Q: The target is a bacterial DUF1499 domain-containing protein.

Target sequence: MSLFSCAGKRPSDLGVENGRLAACPSSPNCVSSEADDRIHGVPAFRLTTEPNRAWAAARQAVLDLPRTELVVDEPGYLHAECRSALMGFVDDLELHLRPDESRIEVRSASRLGYGDLGVNRRRVEGLRTNLRKLGRVE

Starting minibinder sequence: NEPLTEEEFVENPAKFMPRAKKLMSMISAGESFEEIVKEARKIPAEGLRELYQATGNEKLEEVALAAQ

Predicted starting complex, target first:
């Protein structure tokens, strides 16, 4: 019997390639600031402070999310796993700092399933609200 | 039964399982949309998300959005 949880398999193709985060799949359980369509698109975090100051705040805001752990923690890029409370479904959250463009790109996607009842979009907008209250983004 | 709060769900997710089972039974039995939504409101949004992801049930997606 497989003991694989609802976490799914950690994707091997996340990260920054050619200056961009991975594209969203066709399923609506992914949002990305680099997507152009209405299903997947969210605005990037537009910075109102020095990029490194905003990055530090964004990193801390991610760590403050419930059941969230960093998998990759590099200057200007992070990948976090956000786990659901009961069954351990994992959403992959990525932030990528573009300091010369005063913005942070964001992607939040579920590993399993088709829809997410808006959870990934709500996570991104919750981060935006938090960072806005801190005076870091618009 | 009163709705479970998000905090109660996080502390003891097993408490919502009887409500989840009843909800899925009502959907399977084809009960009215209004009655199914009423039952769904007794489950926190995060619990409905987990139930939807575990089952893939399209009716549950519609019900959960209406319950919010």
């Amino acid at each position: 019997m497989s003991l694989f949880s609802c976490a799914g398999k950690r994707p091997s193709d996340l990260g920054v390639e050619n200056g961009r985060l991975a594209a969203c799949p066709s399923s609506p359980n992914c949002v990305s600031s680099e997507a152009d369509d209405r299903i997947h698109g969210v605005p990037a975090f537009r910075l109102t402070t020095e990029p490194n100051r905003a990055w530090a705040a964004a990193r801390q805001a991610v760590l403050d999310l419930p059941r969230t752990e960093l998998v990759v923690d590099e200057p200007g890029y992070l990948h976090a796993e956000c786990r659901s409370a009961l069954m351990g479904f994992v959403d992959d959250l990525e932030l990528h700092l573009r300091p010369d463009e005063s913005r942070i790109e964001v992607r939040s996607a579920s590993r399993l399933g088709y829809g997410d009842l808006g959870v990934n979009r709500r996570r991104v907008e919750g981060l935006r609200t938090n960072l806005r209250k801190l005076g870091r983004v618009e | 039964n009163e709705p479970l709060t998000e905090e109660e769900f996080v502390e003891n997710p097993a408490k919502f399982m009887p409500r989840a089972k009843k909800l899925m039974s009502m959907i399977s039995a084809g009960e009215s949309f209004e009655e199914i939504v009423k039952e769904a409101r007794k489950i926190p949004a995060e619990g409905l998300r987990e139930l939807y992801q575990a089952t893939g049930n399209e009716k549950l997606e519609e019900v959960a959005l209406a319950a919010q």

A: All structures and binding outcomes here are computed predictions, not laboratory measurements.

Q: Do the binder changes Val10Ala and Arg49Lys together raise, lower or preserve binding?

A: They lower predicted binding. Val10 only grazes target Arg67, but Arg49 forms a salt bridge with target Asp91, hydrogen-bonds to Ser110 and rests against Val119. The mutant cannot be placed reliably, so its contacts are unknown, and the start remains the working design.

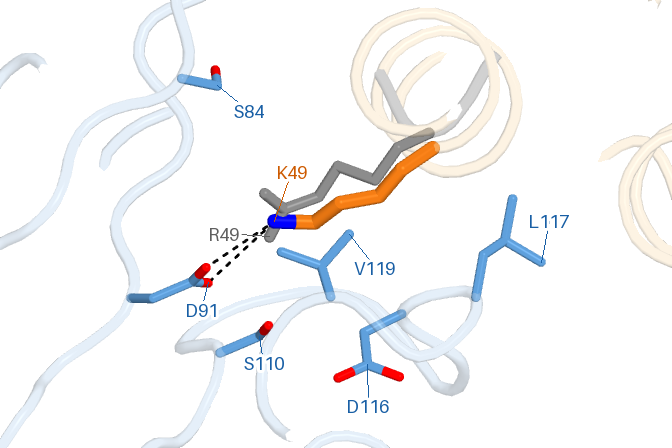
Arg49Lys near target Asp91, Ser110 and Val119, with the old side chain gray, the new one orange and target residues blue. These views use one predicted model apiece and draw its polar contacts as dashes; the discussion ignores those that don't recur across predictions.

Q: Is Glu46Val with Gln53Glu harmful or helpful?

A: Harmful, the prediction suggests, with no dependable binding position. Valine cannot keep Glu46's salt bridge to target Arg67. Gln53 lies against target Phe89 and hydrogen-bonds to the Leu112 backbone, and glutamate replaces its hydrogen-bond donor with a negative charge. Either change could be responsible.

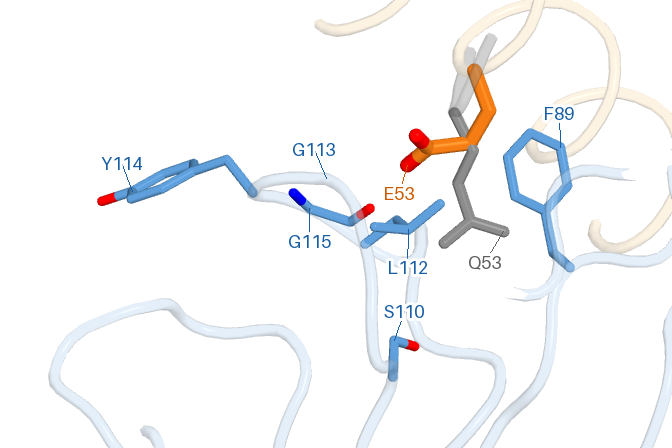
Gln53Glu beside target Phe89 and Leu112.

Q: Is the interaction likely to be reinforced by Pro13Ala with Glu61Leu?

A: No, likely undermined. Pro13 sits against target Leu86, and Glu61 against target Leu117. Alanine may give up some contact and rigidity, but the mutant's placement is uncertain and the two effects cannot be separated.

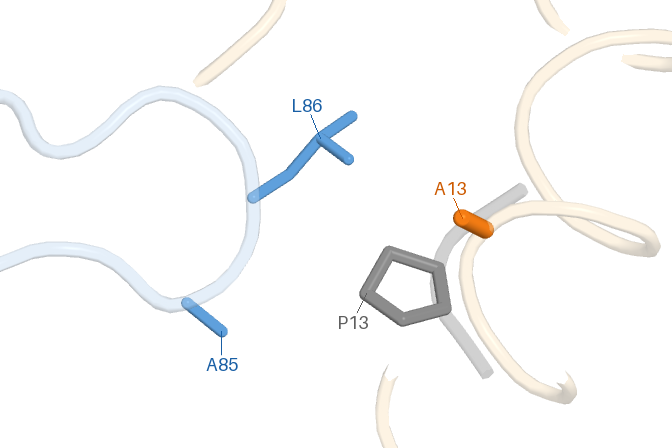
Pro13Ala overlaid on the earlier pose, near target Ala85 and Leu86.

Q: What does Arg49Lys alone do to binding?

A: It lowers predicted binding and leaves no trustworthy pose. Lysine keeps the charge, so arginine's longer reach and forked tip probably matter for engaging target Asp91 and Ser110 at once.

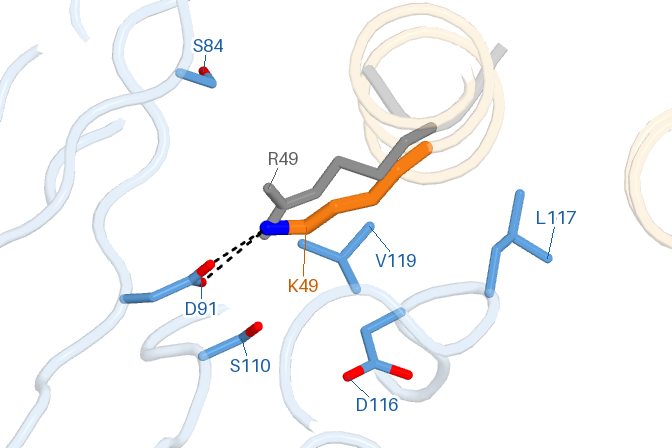
Arg49Lys among target Asp91, Ser110 and Val119.

Q: Does Arg49Phe with Glu50Lys help or harm?

A: It is predicted to harm greatly, with no settled arrangement. Phenylalanine cannot form Arg49's salt bridge. Glu50 hydrogen-bonds to target Ser84 and the backbone of Ala85, Leu86 and Met87, a loop that seems suited to cradling a carboxylate rather than a positive amine.

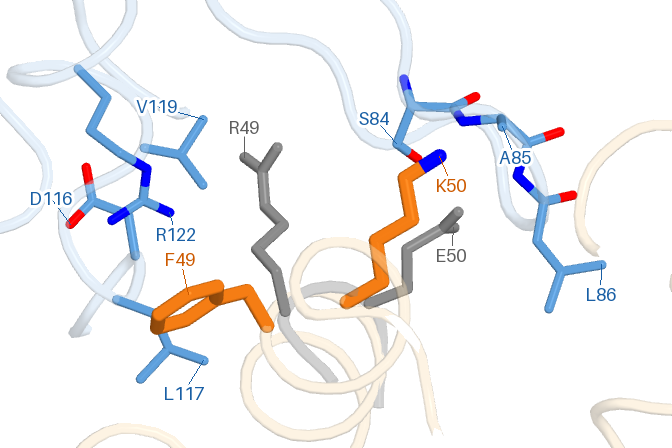
Glu50Lys and Arg49Phe overlaid on the earlier pose, near target Ser84, Leu86 and Val119.

Q: Is Gln53Ile likely to reinforce the interaction?

A: No, it is expected to undermine it. Isoleucine could in principle lie against target Phe89, but its side chain cannot hydrogen-bond to Leu112 as glutamine does. The new contacts are unclear, though greasiness alone seems insufficient here.

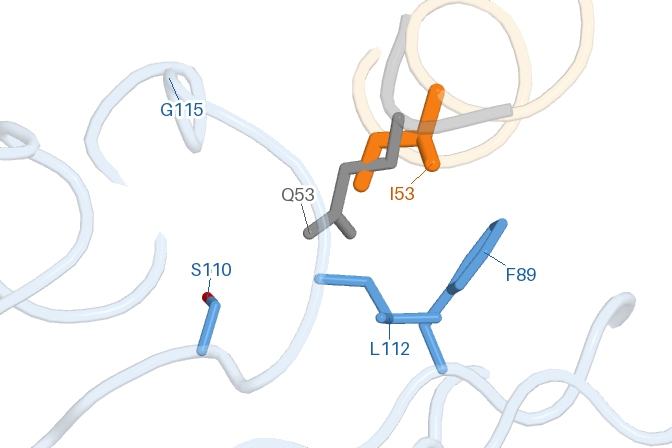
Gln53Ile near target Phe89, Ser110 and Leu112.

Q: Does Phe16Leu with Ala54Leu raise, lower or preserve binding?

A: It raises predicted binding, and both changes enter the working design. Phe16 rests on target Leu86, and Ala54 on target Met87 and Phe89, whereas the leucines only brush those partners. Elsewhere, binder Pro13 gains contact with target Ala85, and binder Leu65 with target Leu117. The local contacts do not explain the gain, which may reflect a subtle resettling.

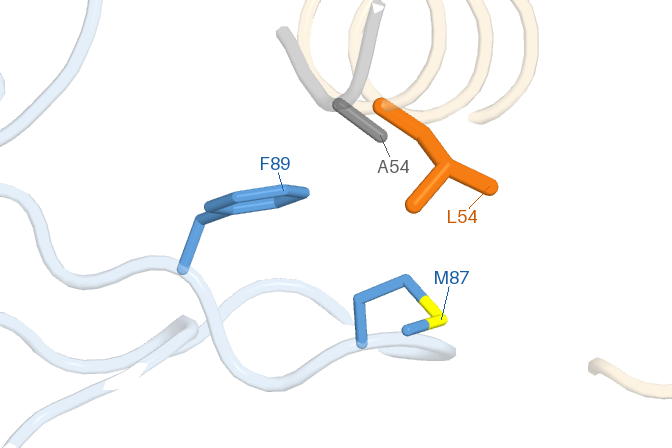
Ala54Leu beside target Met87 and Phe89.

Q: Is Ala45Asp with Glu50Tyr harmful or helpful?

A: Very harmful in the prediction, which finds no convincing fit. Ala45 only skims target Arg122, while Glu50 holds the target's Ser84 to Met87 stretch through hydrogen bonds. A bulky tyrosine probably cannot reproduce those, although its effect is not isolated.

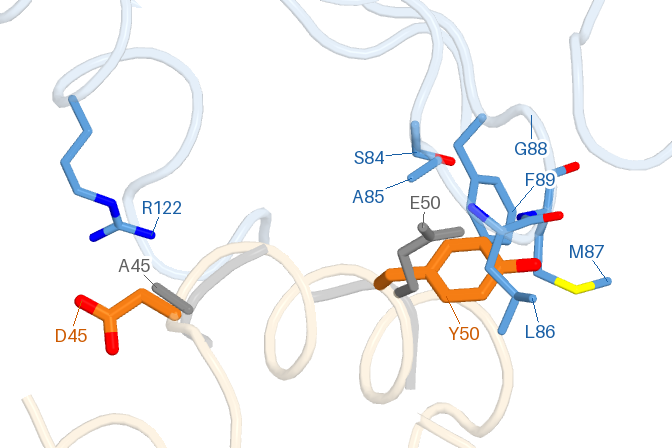
Glu50Tyr and Ala45Asp overlaid on the earlier pose, near target Ser84, Met87 and Arg122.

Q: Is the interaction likely to be reinforced by Gln53Arg?

A: Yes, it is predicted to be reinforced, and the change is kept. Arg53 gives up the hydrogen bond to target Leu112 but stays against Phe89, meets Asp116, forms a salt bridge with Asp91 and hydrogen-bonds to Ser110. Binder Arg49 surrenders those last two partners and lies against target Arg122, despite their like charges. Arginine seems to suit position 53 because its long stem covers the ring while its tip reaches the acid.

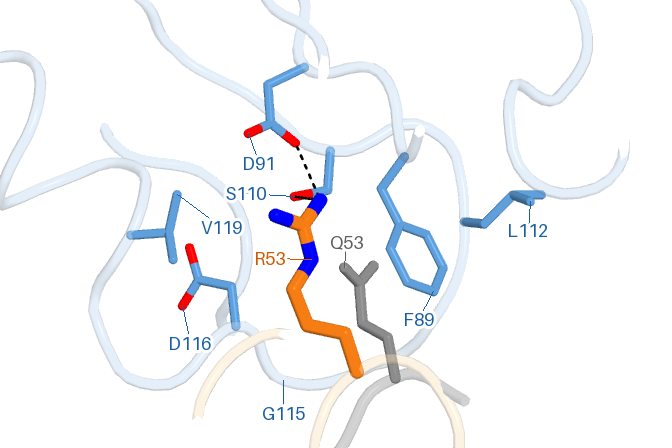
Gln53Arg among target Phe89, Asp91, Ser110 and Asp116.

Q: How does Tyr52Phe with Arg53Phe affect binding?

A: It sharply lowers predicted binding, leaving the placement unresolved. Tyr52, which lies against target Gly115 and Leu117, loses only its hydroxyl. Position 53 loses the means to bond with target Asp91 and Ser110, plausibly the greater cost.

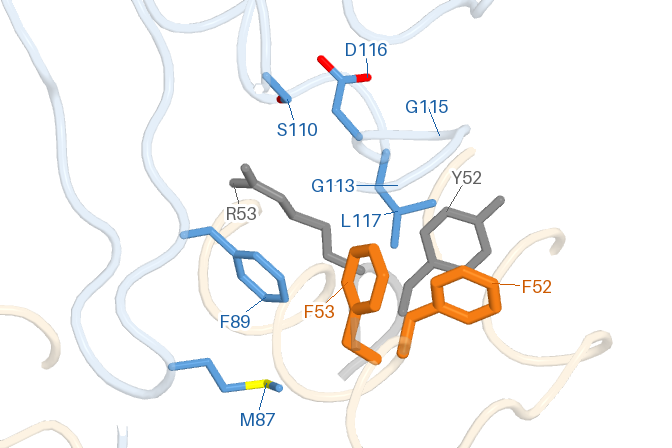
Arg53Phe and Tyr52Phe near target Phe89, Ser110, Gly115 and Leu117.

Q: Is Pro13Tyr harmful or helpful?

A: Very harmful, as modelled. Proline fits against target Ala85 and Leu86, whereas tyrosine meets Met87 and the binder shifts. Binder Phe9 trades target Ala85 for Phe4 and Met87, and binder Asn12 reaches target Leu86. The large ring apparently dislodges a snug fit, and the new contacts do not compensate.

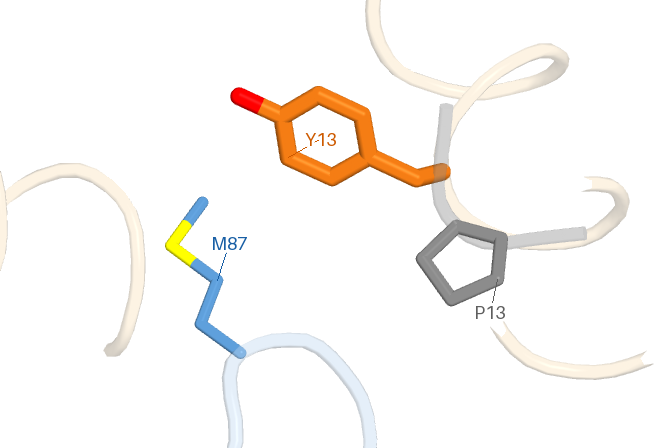
Pro13Tyr beside target Met87, with the old binder overlaid on the new pose.

Q: Is Glu50Ala likely to strengthen the interaction?

A: No, it is expected to weaken it severely, with no credible pose. A methyl group cannot accept hydrogen bonds from target Ser84 or the adjoining backbone. As this single change adds neither bulk nor positive charge, it suggests that the glutamate itself is needed.

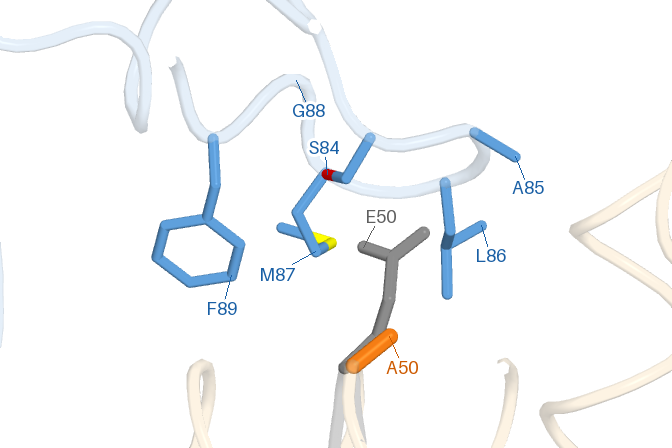
Glu50Ala overlaid on the earlier pose, near target Ser84, Ala85, Leu86 and Met87.

Q: Does Leu54Tyr with Ala64Met raise, lower or preserve binding?

A: It lowers predicted binding greatly. In the working design, Leu54 rests against target Met87, and Ala64 just reaches target Leu117. Both replacements are larger and may crowd the interface, but there is no reliable pose to confirm that.

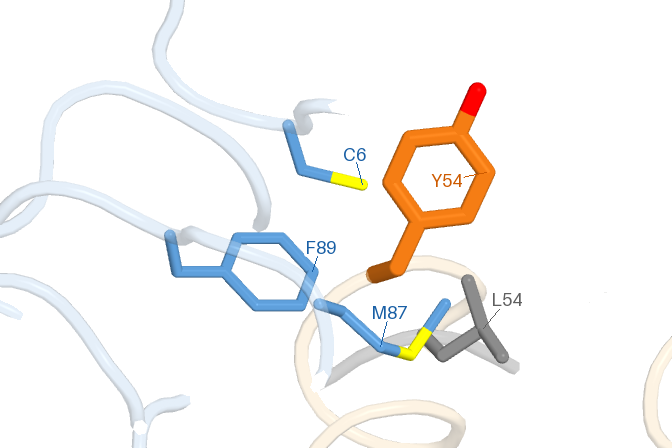
Leu54Tyr near target Cys6, Met87 and Phe89.

Q: Does Val10Ala with Gln68Ile help or harm?

A: It helps, by the prediction, and both join the working design. Position 10 has no lasting target contact before or after, and position 68 loses a faint one with target Arg122. Elsewhere, binder Arg49 gains a hydrogen bond to the target's Leu117 backbone, and binder Glu50 settles against target Met87 and Phe89. The benefit looks indirect and cannot be assigned to either change.

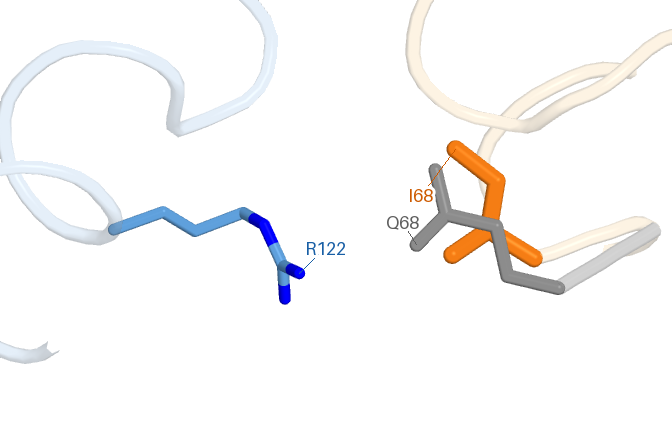
Gln68Ile with target Arg122.

Q: Is the interaction likely to be reinforced by Glu46Arg with Tyr52Trp?

A: No, it is predicted to be badly undermined, with no clear pose. Glu46's salt bridge to target Arg67 would give way to like charges, and tryptophan may be too broad for Tyr52's place against target Gly115 and Leu117. Either could account for the loss.

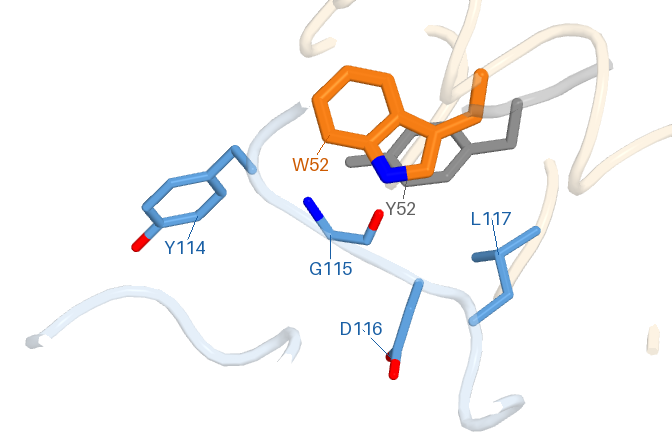
Tyr52Trp beside target Gly115 and Leu117.

Q: What does Leu16Lys with Glu61Phe do to binding?

A: It lowers predicted binding steeply. In the working design, Leu16 leans on target Leu86, while Glu61 is only lightly in touch with target Leu117. Putting a charge against Leu86 is a plausible cause, but the new contacts are uncertain and the phenylalanine may contribute.

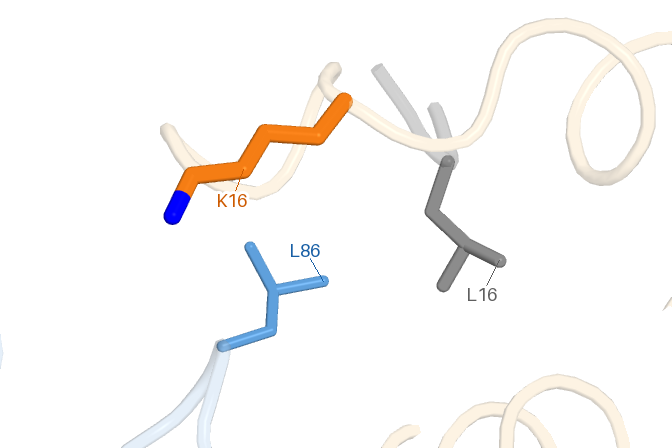
Leu16Lys overlaid on the earlier pose, beside target Leu86.

Q: Which design comes out best overall?

A: The one carrying Val10Ala, Phe16Leu, Gln53Arg, Ala54Leu and Gln68Ile. It is predicted to be far better than the start, and its interface is modelled with confidence.

Its sequence: NEPLTEEEFAENPAKLMPRAKKLMSMISAGESFEEIVKEARKIPAEGLRELYRLTGNEKLEEVALAAI

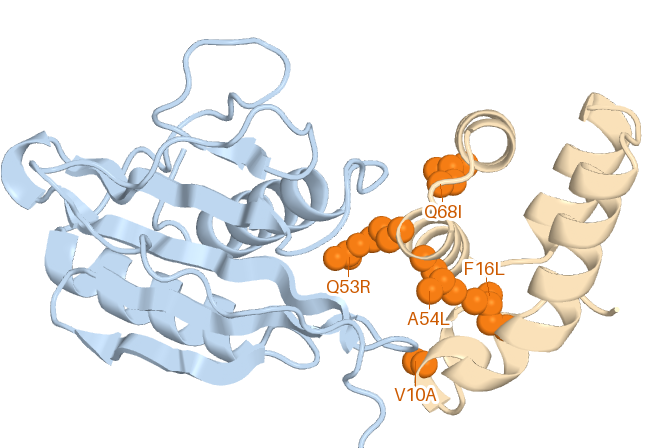
The final complex, with the target pale blue, the binder pale orange and side chains that differ from the start as orange spheres.

Q: What does this target want from a binder?

A: The predictions favor a helix of precisely placed charged residues. Binder Glu50 offers a carboxylate to target Ser84 and the Leu86 and Met87 backbone. Binder Arg53 covers target Phe89 and pairs with Asp91, while binder Glu46 pairs with target Arg67. Position 49 prefers arginine to lysine in the starting design, and that arginine ends up against target Leu117, Val119 and Arg122.

Around these, the predictions favor close nonpolar contact: binder Phe9, Pro13 and Leu16 over target Ala85 and Leu86, binder Leu54 over target Met87 and Phe89, and binder Tyr52 and Leu65 over target Leu117.

They disfavor losing Glu50, putting tyrosine at 13 or putting isoleucine at 53. Less certainly, since these changes come in pairs, they also disfavor an acid or aromatic at 53, positive charge at 16 or 46, and extra bulk at 52, 54 or 64.